# A helical minibinder against a Lactococcin 972 family bacteriocin

The starting design is a 79-residue minibinder that lays its second and third helices against a Lactococcin 972 family bacteriocin from Streptomyces.

Target sequence: MKRSFLRLALAFTAVLGLMGLGSVGTASAAGTAVATTQYFSGFGTGSSVWTAESSAYNDAYTKASFAGYARYTCRQSGIPYTRQISPYMYWSNVTVSCTKWT

Starting design: SLREIVEEKKRELREKVEEEEDLVEIYLFYKKLEAQMKKKKEEKGYDDEEFMRGVLEFRDEFARLLKEKVEEQEREANQ

Folding the sequences together gives this model.
Amino acid sequence: MKRSFLRLALAFTAVLGLMGLGSVGTASAAGTAVATTQYFSGFGTGSSVWTAESSAYNDAYTKASFAGYARYTCRQSGIPYTRQISPYMYWSNVTVSCTKWT
Amino acid sequence: SLREIVEEKKRELREKVEEEEDLVEIYLFYKKLEAQMKKKKEEKGYDDEEFMRGVLEFRDEFARLLKEKVEEQEREANQ
Repeated sequence: MKRSFLRLALAFTAVLGLMGLGSVGTASAAGTAVATTQYFSGFGTGSSVWTAESSAYNDAYTKASFAGYARYTCRQSGIPYTRQISPYMYWSNVTVSCTKWT
Repeated sequence: SLREIVEEKKRELREKVEEEEDLVEIYLFYKKLEAQMKKKKEEKGYDDEEFMRGVLEFRDEFARLLKEKVEEQEREANQ
């Protein structure tokens, strides 16, 4: 069994299961829960600023999910770094901040 | 080994970024290197998780290098 696919699937499942009606308090878990915040960068390209930035954010969220951070815990961090690299191509580099409790 | 491959491709990318001024050519070169890594994974059968971690490290290096190159070009354009 490939551990990478299992970990990715478990991360997605745990993320979806935690999207209840409100944030469950990080301090209310039985025993001690430690909040960990990590930054993830992503990049993308597209024929417009919008599509390049959207692609970049999706890339960042995918990296976060691979590392065990639920999509709903992520927020955009800073301003997208977006530049036109050809007459018909934009490149964007973005950062998100994600949190998990362990 | 996968670690050696990742470091080799990072070095090749740095060298290309230093010598090339066309940002699209740098991007295409990065894509070529990424494809070479994927082909090597198929040939050697590296663990999926280990390989993905290596690819993500390589992608992060590319993003850093490209951003630095763009910023360098913008500084030169403002002189």

The binder's helix 2 rests on the target's strands at F43, T45, I85 and S86. Helix 3 runs from a helical part of the target, at D59, K63 and F66, across to strand residues F43, Y81, R83 and W91.

All structures and binding outcomes here are predictions, with no experiment behind them. Each variant makes one replacement in the parent, the best design so far, and is compared with it.

## L66D

Binder L66, in helix 3, lies against the target's W91. What happens when it becomes aspartate?

Computed binding goes down sharply, and the binder cannot be placed with confidence. A short, charged side chain is probably a poor substitute for leucine against an aromatic ring.

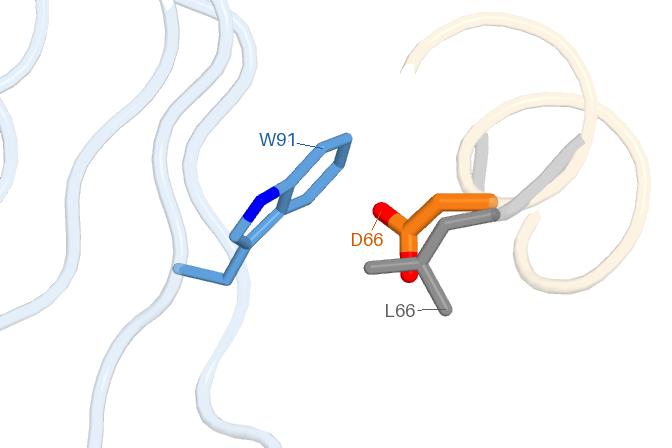
L66D laid onto the parent's pose, with the old side chain gray, the new one orange and target W91 blue. Each close-up shows one of several predicted models, with close polar atoms joined by dashes; the text counts only contacts that most of the models share.

## K67Y

Binder K67, also in helix 3, touches the target's Y81 and W91. How does tyrosine fare among these rings?

The variant is predicted to bind far worse, and no reliable pose emerges. A rigid ring may not fit where the flexible lysine does, though without a pose this is conjecture.

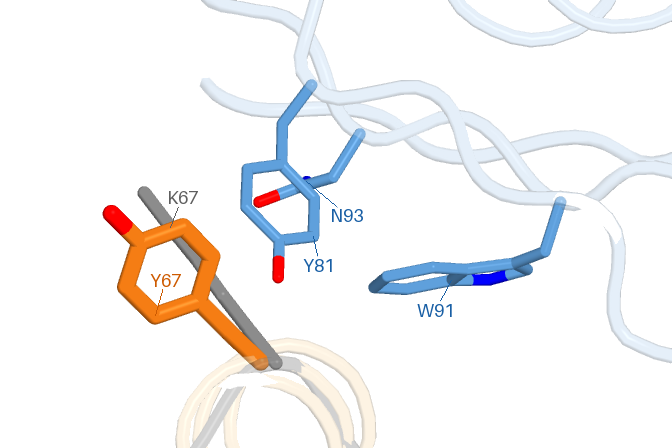
K67Y overlaid on the parent's pose, with target Y81, W91 and N93.

## R59E

In helix 3, binder R59 rests on the target's F43 and forms a salt bridge with its D59. What does reversing the charge do?

It is computed to be unfavorable. Glutamate keeps the F43 contact and pairs with target K63, but it sits close to the negative D59. The new salt bridge apparently cannot make up for turning an attraction into a repulsion.

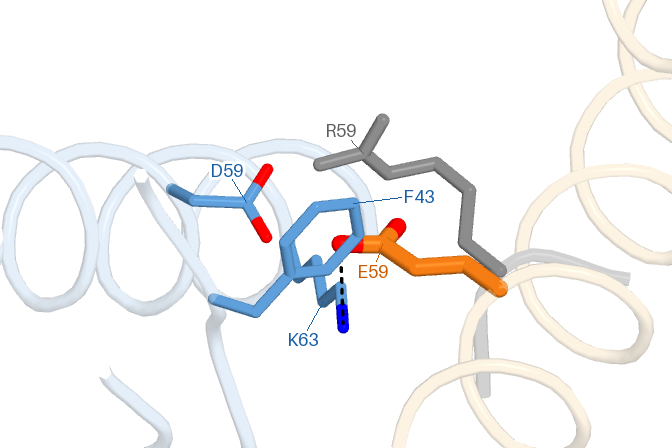
R59E with target F43, D59 and K63.

## L56F

Binder L56, in helix 3, leans on K63 in the target's helix. What follows from putting phenylalanine there?

The result is a large predicted gain, and this variant becomes the parent. F56 keeps the K63 contact and reaches target F66, while binder D60 gains a hydrogen bond to target S41. The broader ring probably covers more of the nonpolar surface offered by the lysine's stem and the nearby phenylalanine.

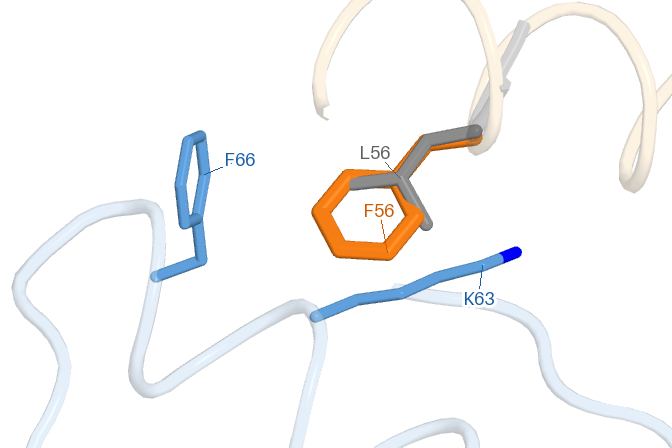
L56F with target K63 and F66.

## K44N

Binder K44, in helix 2, makes no consistent contact with the target. Does asparagine change anything?

Computed binding stays about level, and the parent is kept. N44 also has no regular partner on the target, which likely explains why losing the charge matters so little.

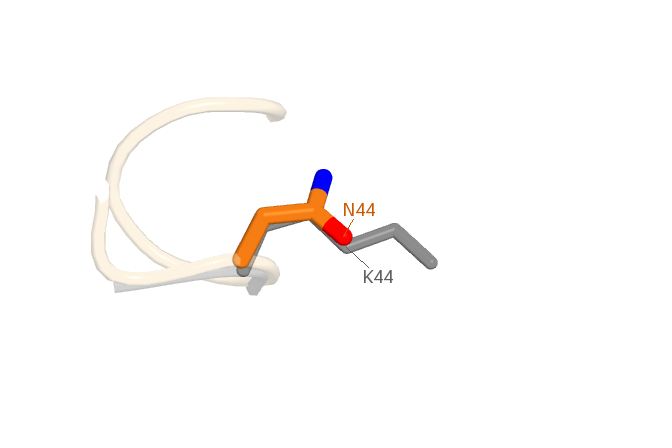
K44N, with no target residue near enough to draw.

## Y30D

Binder Y30, in helix 2, sits against the target's F43. How does aspartate do in its place?

It is predicted to be very harmful. D30 makes no lasting contact with the target, although binder Y27 now touches target M89. Losing the ring that covers F43 is the likely cost.

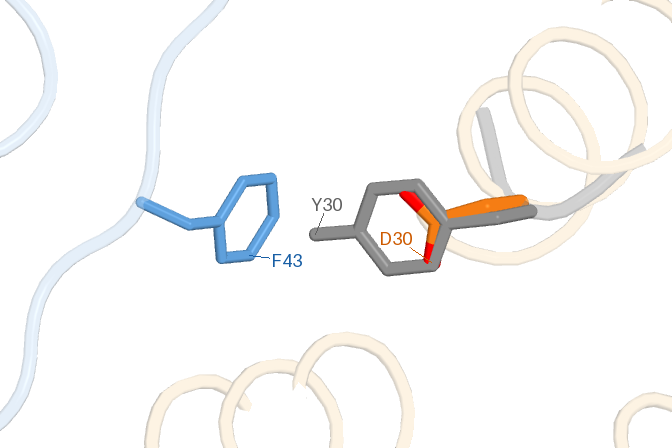
Y30D with target F43.

## R53E

Binder R53, in helix 3, only grazes the target's F66. What comes of switching it to glutamate?

The replacement is predicted to be harmless, but is not carried forward. Glutamate brushes F66 just as lightly, suggesting that charge counts for little at this edge of the interface.

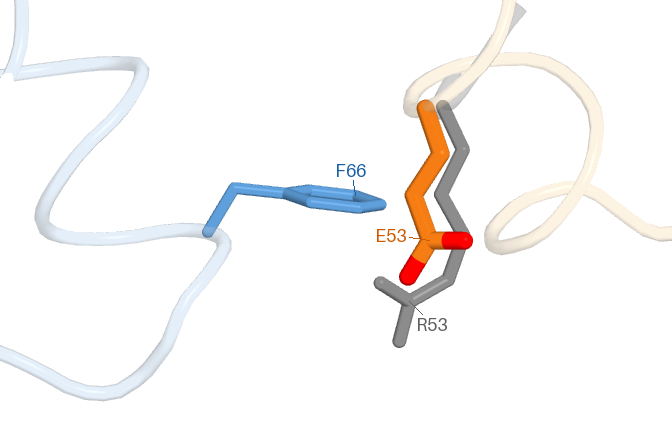
R53E with target F66.

## F62W

Binder F62, in helix 3, meets the target's F43. What is the effect of the larger tryptophan?

Computed binding goes down steeply. W62 still touches F43, but binder Y30 and R59 lose their hold on it. Binder V24 also leaves target I85, while binder Y27 picks up target M89. The extra bulk seems to displace its neighbors from the target.

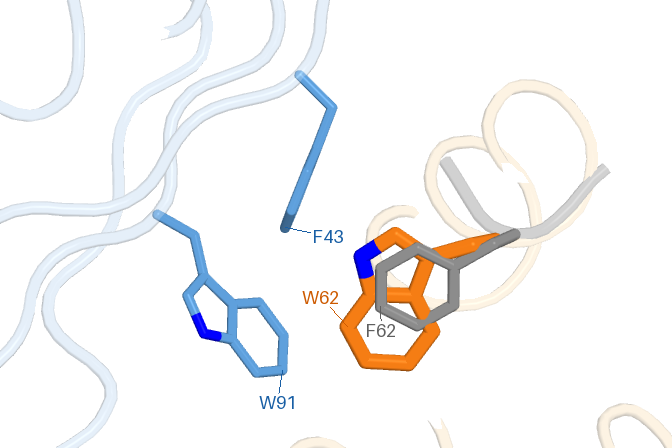
F62W with target F43 and W91.

## L66V

Binder L66 contacts the target's W91. How does valine, also nonpolar but smaller, compare?

It brings a large predicted loss. V66 still touches W91, so the contacts alone do not explain the drop. Its shorter, beta-branched side chain may fit less snugly or suit the helix less well.

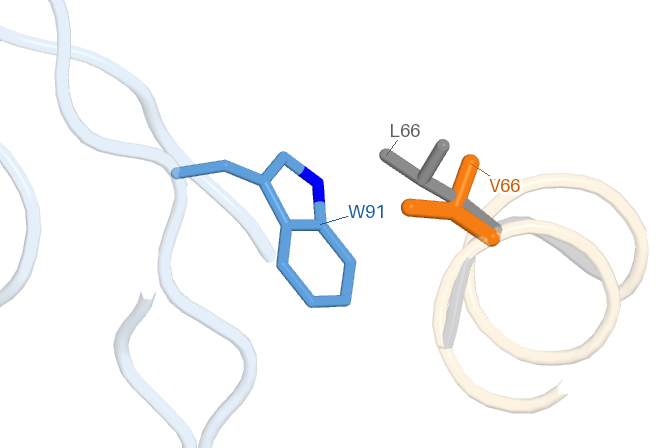
L66V with target W91, the parent laid onto the variant's pose.

## L66R

Arginine is long and positively charged. What happens when it replaces binder L66 against the target's W91?

This is computed to be strongly unfavorable, and the binder's placement becomes uncertain. Together with aspartate and valine, it suggests that the site needs both leucine's nonpolar character and its shape.

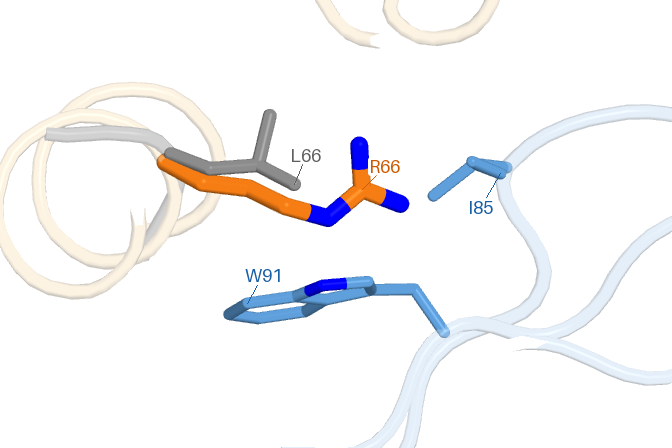
L66R set onto the parent's pose, with target I85 and W91.

## Y27K

Binder Y27, in helix 2, covers T45 on a target strand. What does lysine do here?

The variant is predicted to bind much worse. K27 touches target T45 and M89, while binder E71 loses its contact with target Y81. A slender, charged chain probably cannot supply the broad packing face of a ring.

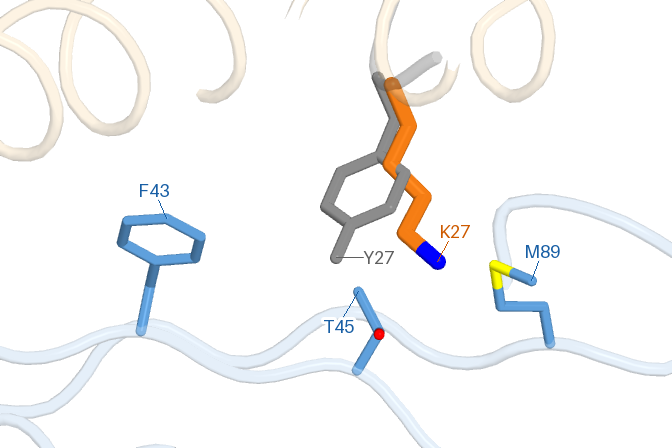
Y27K with target F43, T45 and M89.

## Y27W

What if binder Y27, over the target's T45, becomes tryptophan instead?

Predicted binding is essentially unchanged, so tyrosine stays. W27 reaches target T45, I85 and M89, but binder V24 loses I85, and these changes may cancel. Set beside lysine, the result points to a preference for an aromatic ring.

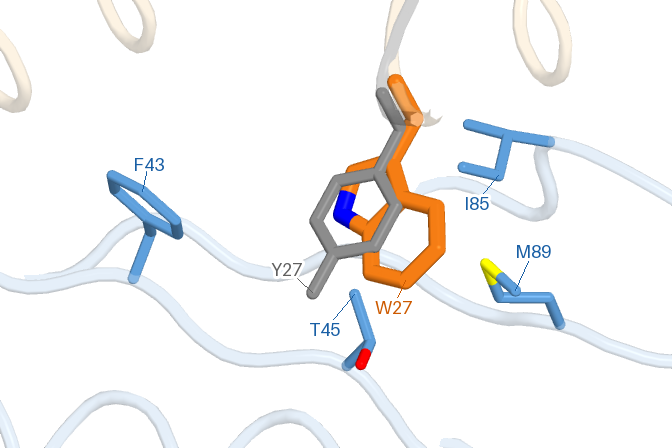
Y27W with target F43, T45, I85 and M89.

## V70I

Binder V70, in helix 3, lies along the target's R83. Does isoleucine, one carbon larger, make a difference?

Computed binding goes up, and this variant, which also carries L56F, becomes the parent. I70 keeps R83 and extends to target W91. The added carbon may fill a little space, and isoleucine also generally suits helices better than valine does.

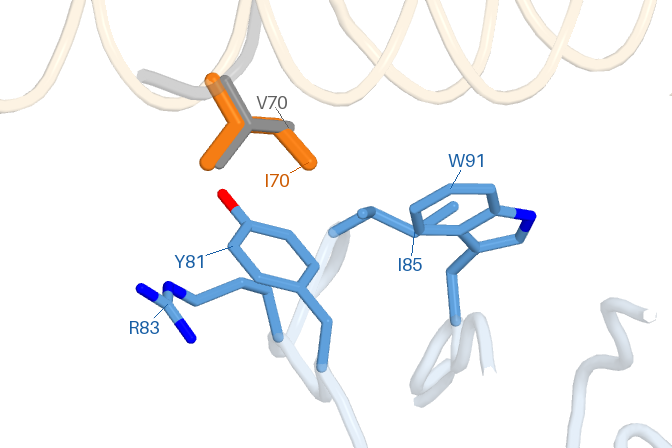
V70I with target Y81, R83, I85 and W91.

## D60S

Binder D60, in helix 3, has a hydrogen bond to the target's S41 and a salt bridge to its K63. How does serine fare?

It is computed to be about neutral, and the parent stands. S60 only skims K63, and binder I70 loses its contact with target W91. Aspartate's polar bonds may add little because water competes for the same partners.

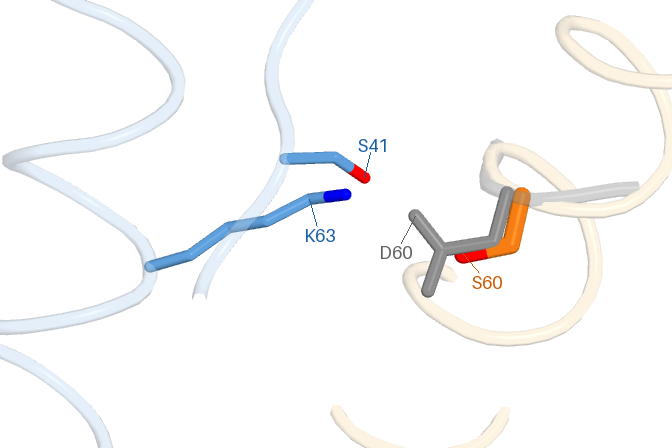
D60S with target S41 and K63.

## R59F

Binder R59 combines packing against target F43 with a salt bridge to target D59. What does phenylalanine make of this position?

It is predicted to be harmful. The ring touches target S41, G42, F43 and K63, and binder E71 gains a hydrogen bond to target Y81. However, the D59 bridge is gone, binder F56 leaves target F66, and binder D60 no longer pairs with K63. These losses seem to outweigh the wider packing.

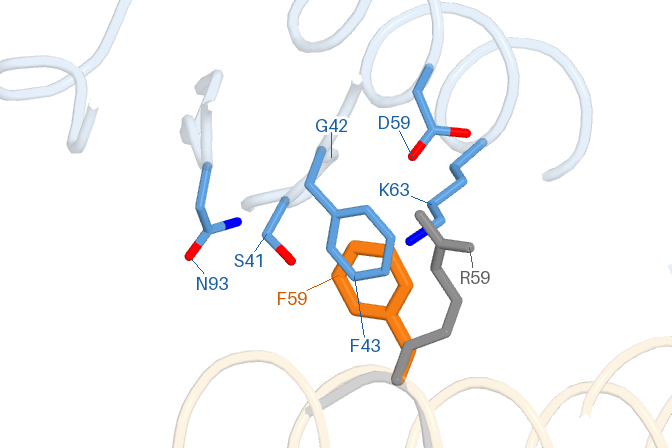
R59F with target S41, G42, F43, D59, K63 and N93, the parent laid onto the variant's pose.

## E49L

In the parent, binder E49 in helix 3 rests against the target's F66. What results from a nonpolar leucine there?

Computed binding hardly moves, and glutamate is retained. L49 touches the same ring, so this contact appears to gain little from a more hydrophobic side chain.

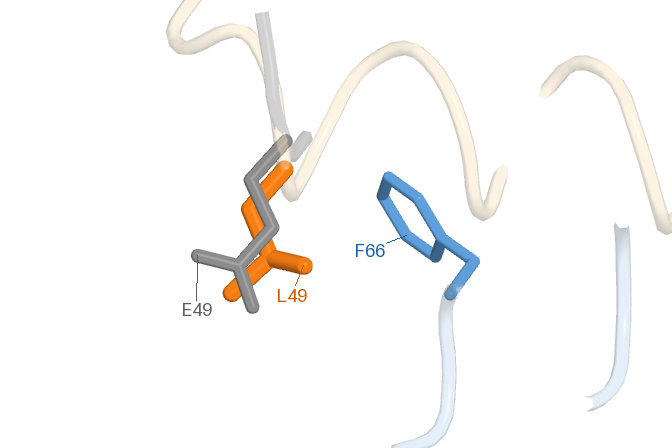
E49L with target F66.

## R59V

How does valine do in place of binder R59, the partner of the target's F43 and D59?

The predicted loss is large. Valine keeps F43 but cannot pair with D59. As with phenylalanine, binder F56 loses target F66 and binder D60 loses its bridge to target K63, while binder E71 gains a hydrogen bond to target Y81. Every replacement tried here gives up the D59 bridge, and valine may be too small to offer much in return.

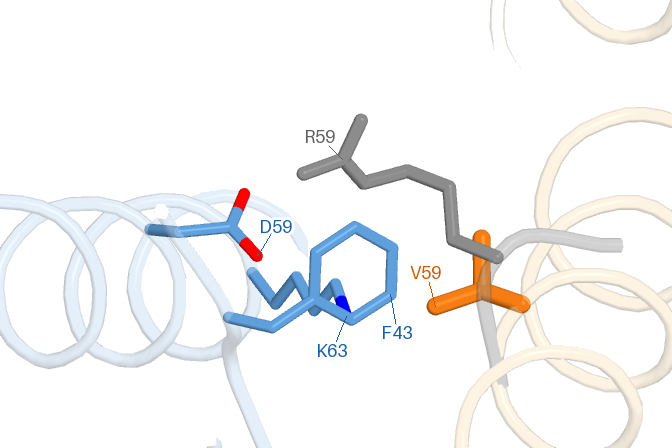
R59V with target F43, D59 and K63.

## D60Q

Binder D60 bonds with the target's S41 and K63. What happens with the longer, uncharged glutamine?

The variant is predicted to bind about as well as the parent, which is kept. Q60 has no stable target contact, again suggesting that aspartate's bonds are dispensable. Binder I70 loses target W91 here too, so that contact alone may not explain the predicted benefit of V70I.

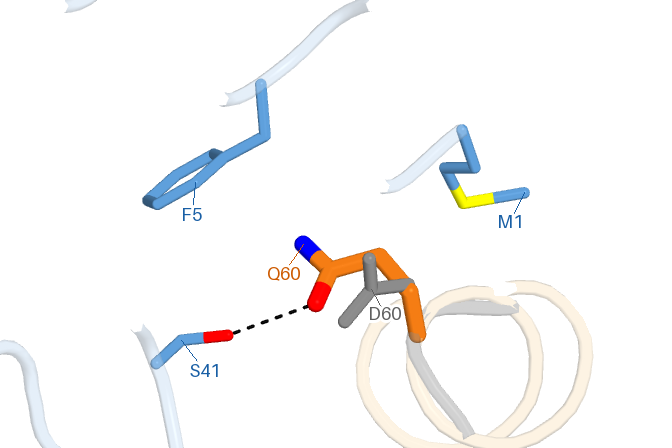
D60Q with target M1, F5 and S41, the parent laid onto the variant's pose.

## The final design

The best design overall is L56F/V70I. It is predicted to bind far better than the starting design, and its interface is modelled with confidence.

Final sequence: SLREIVEEKKRELREKVEEEEDLVEIYLFYKKLEAQMKKKKEEKGYDDEEFMRGVFEFRDEFARLLKEKIEEQEREANQ

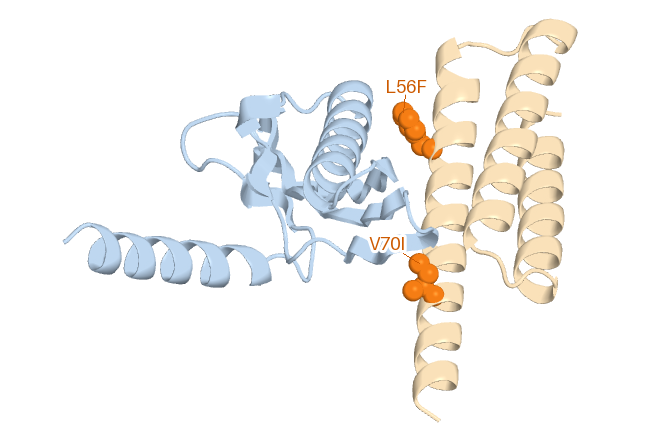
The final complex, with the target pale blue, the binder pale orange and the L56F/V70I side chains as orange spheres.

## What this target wants from a binder

The predictions favor closely fitted nonpolar packing on the target's aromatic residues. On the binder, that means phenylalanine at 56 against target K63 and F66, tyrosine at 30 and phenylalanine at 62 around target F43, and leucine at 66 on target W91. They also favor isoleucine at 70 beside target R83, and tyrosine or tryptophan at 27 over target T45.

Among the binder's charged residues, the predictions favor keeping R59, which pairs with target D59, and K67, which lies along target Y81 and W91. Binder positions 44, 49, 53 and 60 tolerate the replacements tried.

The changes to avoid, according to the predictions, are a charge at binder positions 27, 30 or 66, the loss of arginine at 59, and side chains of a different shape where the fit seems tight: tryptophan at 62, valine at 66 and tyrosine at 67.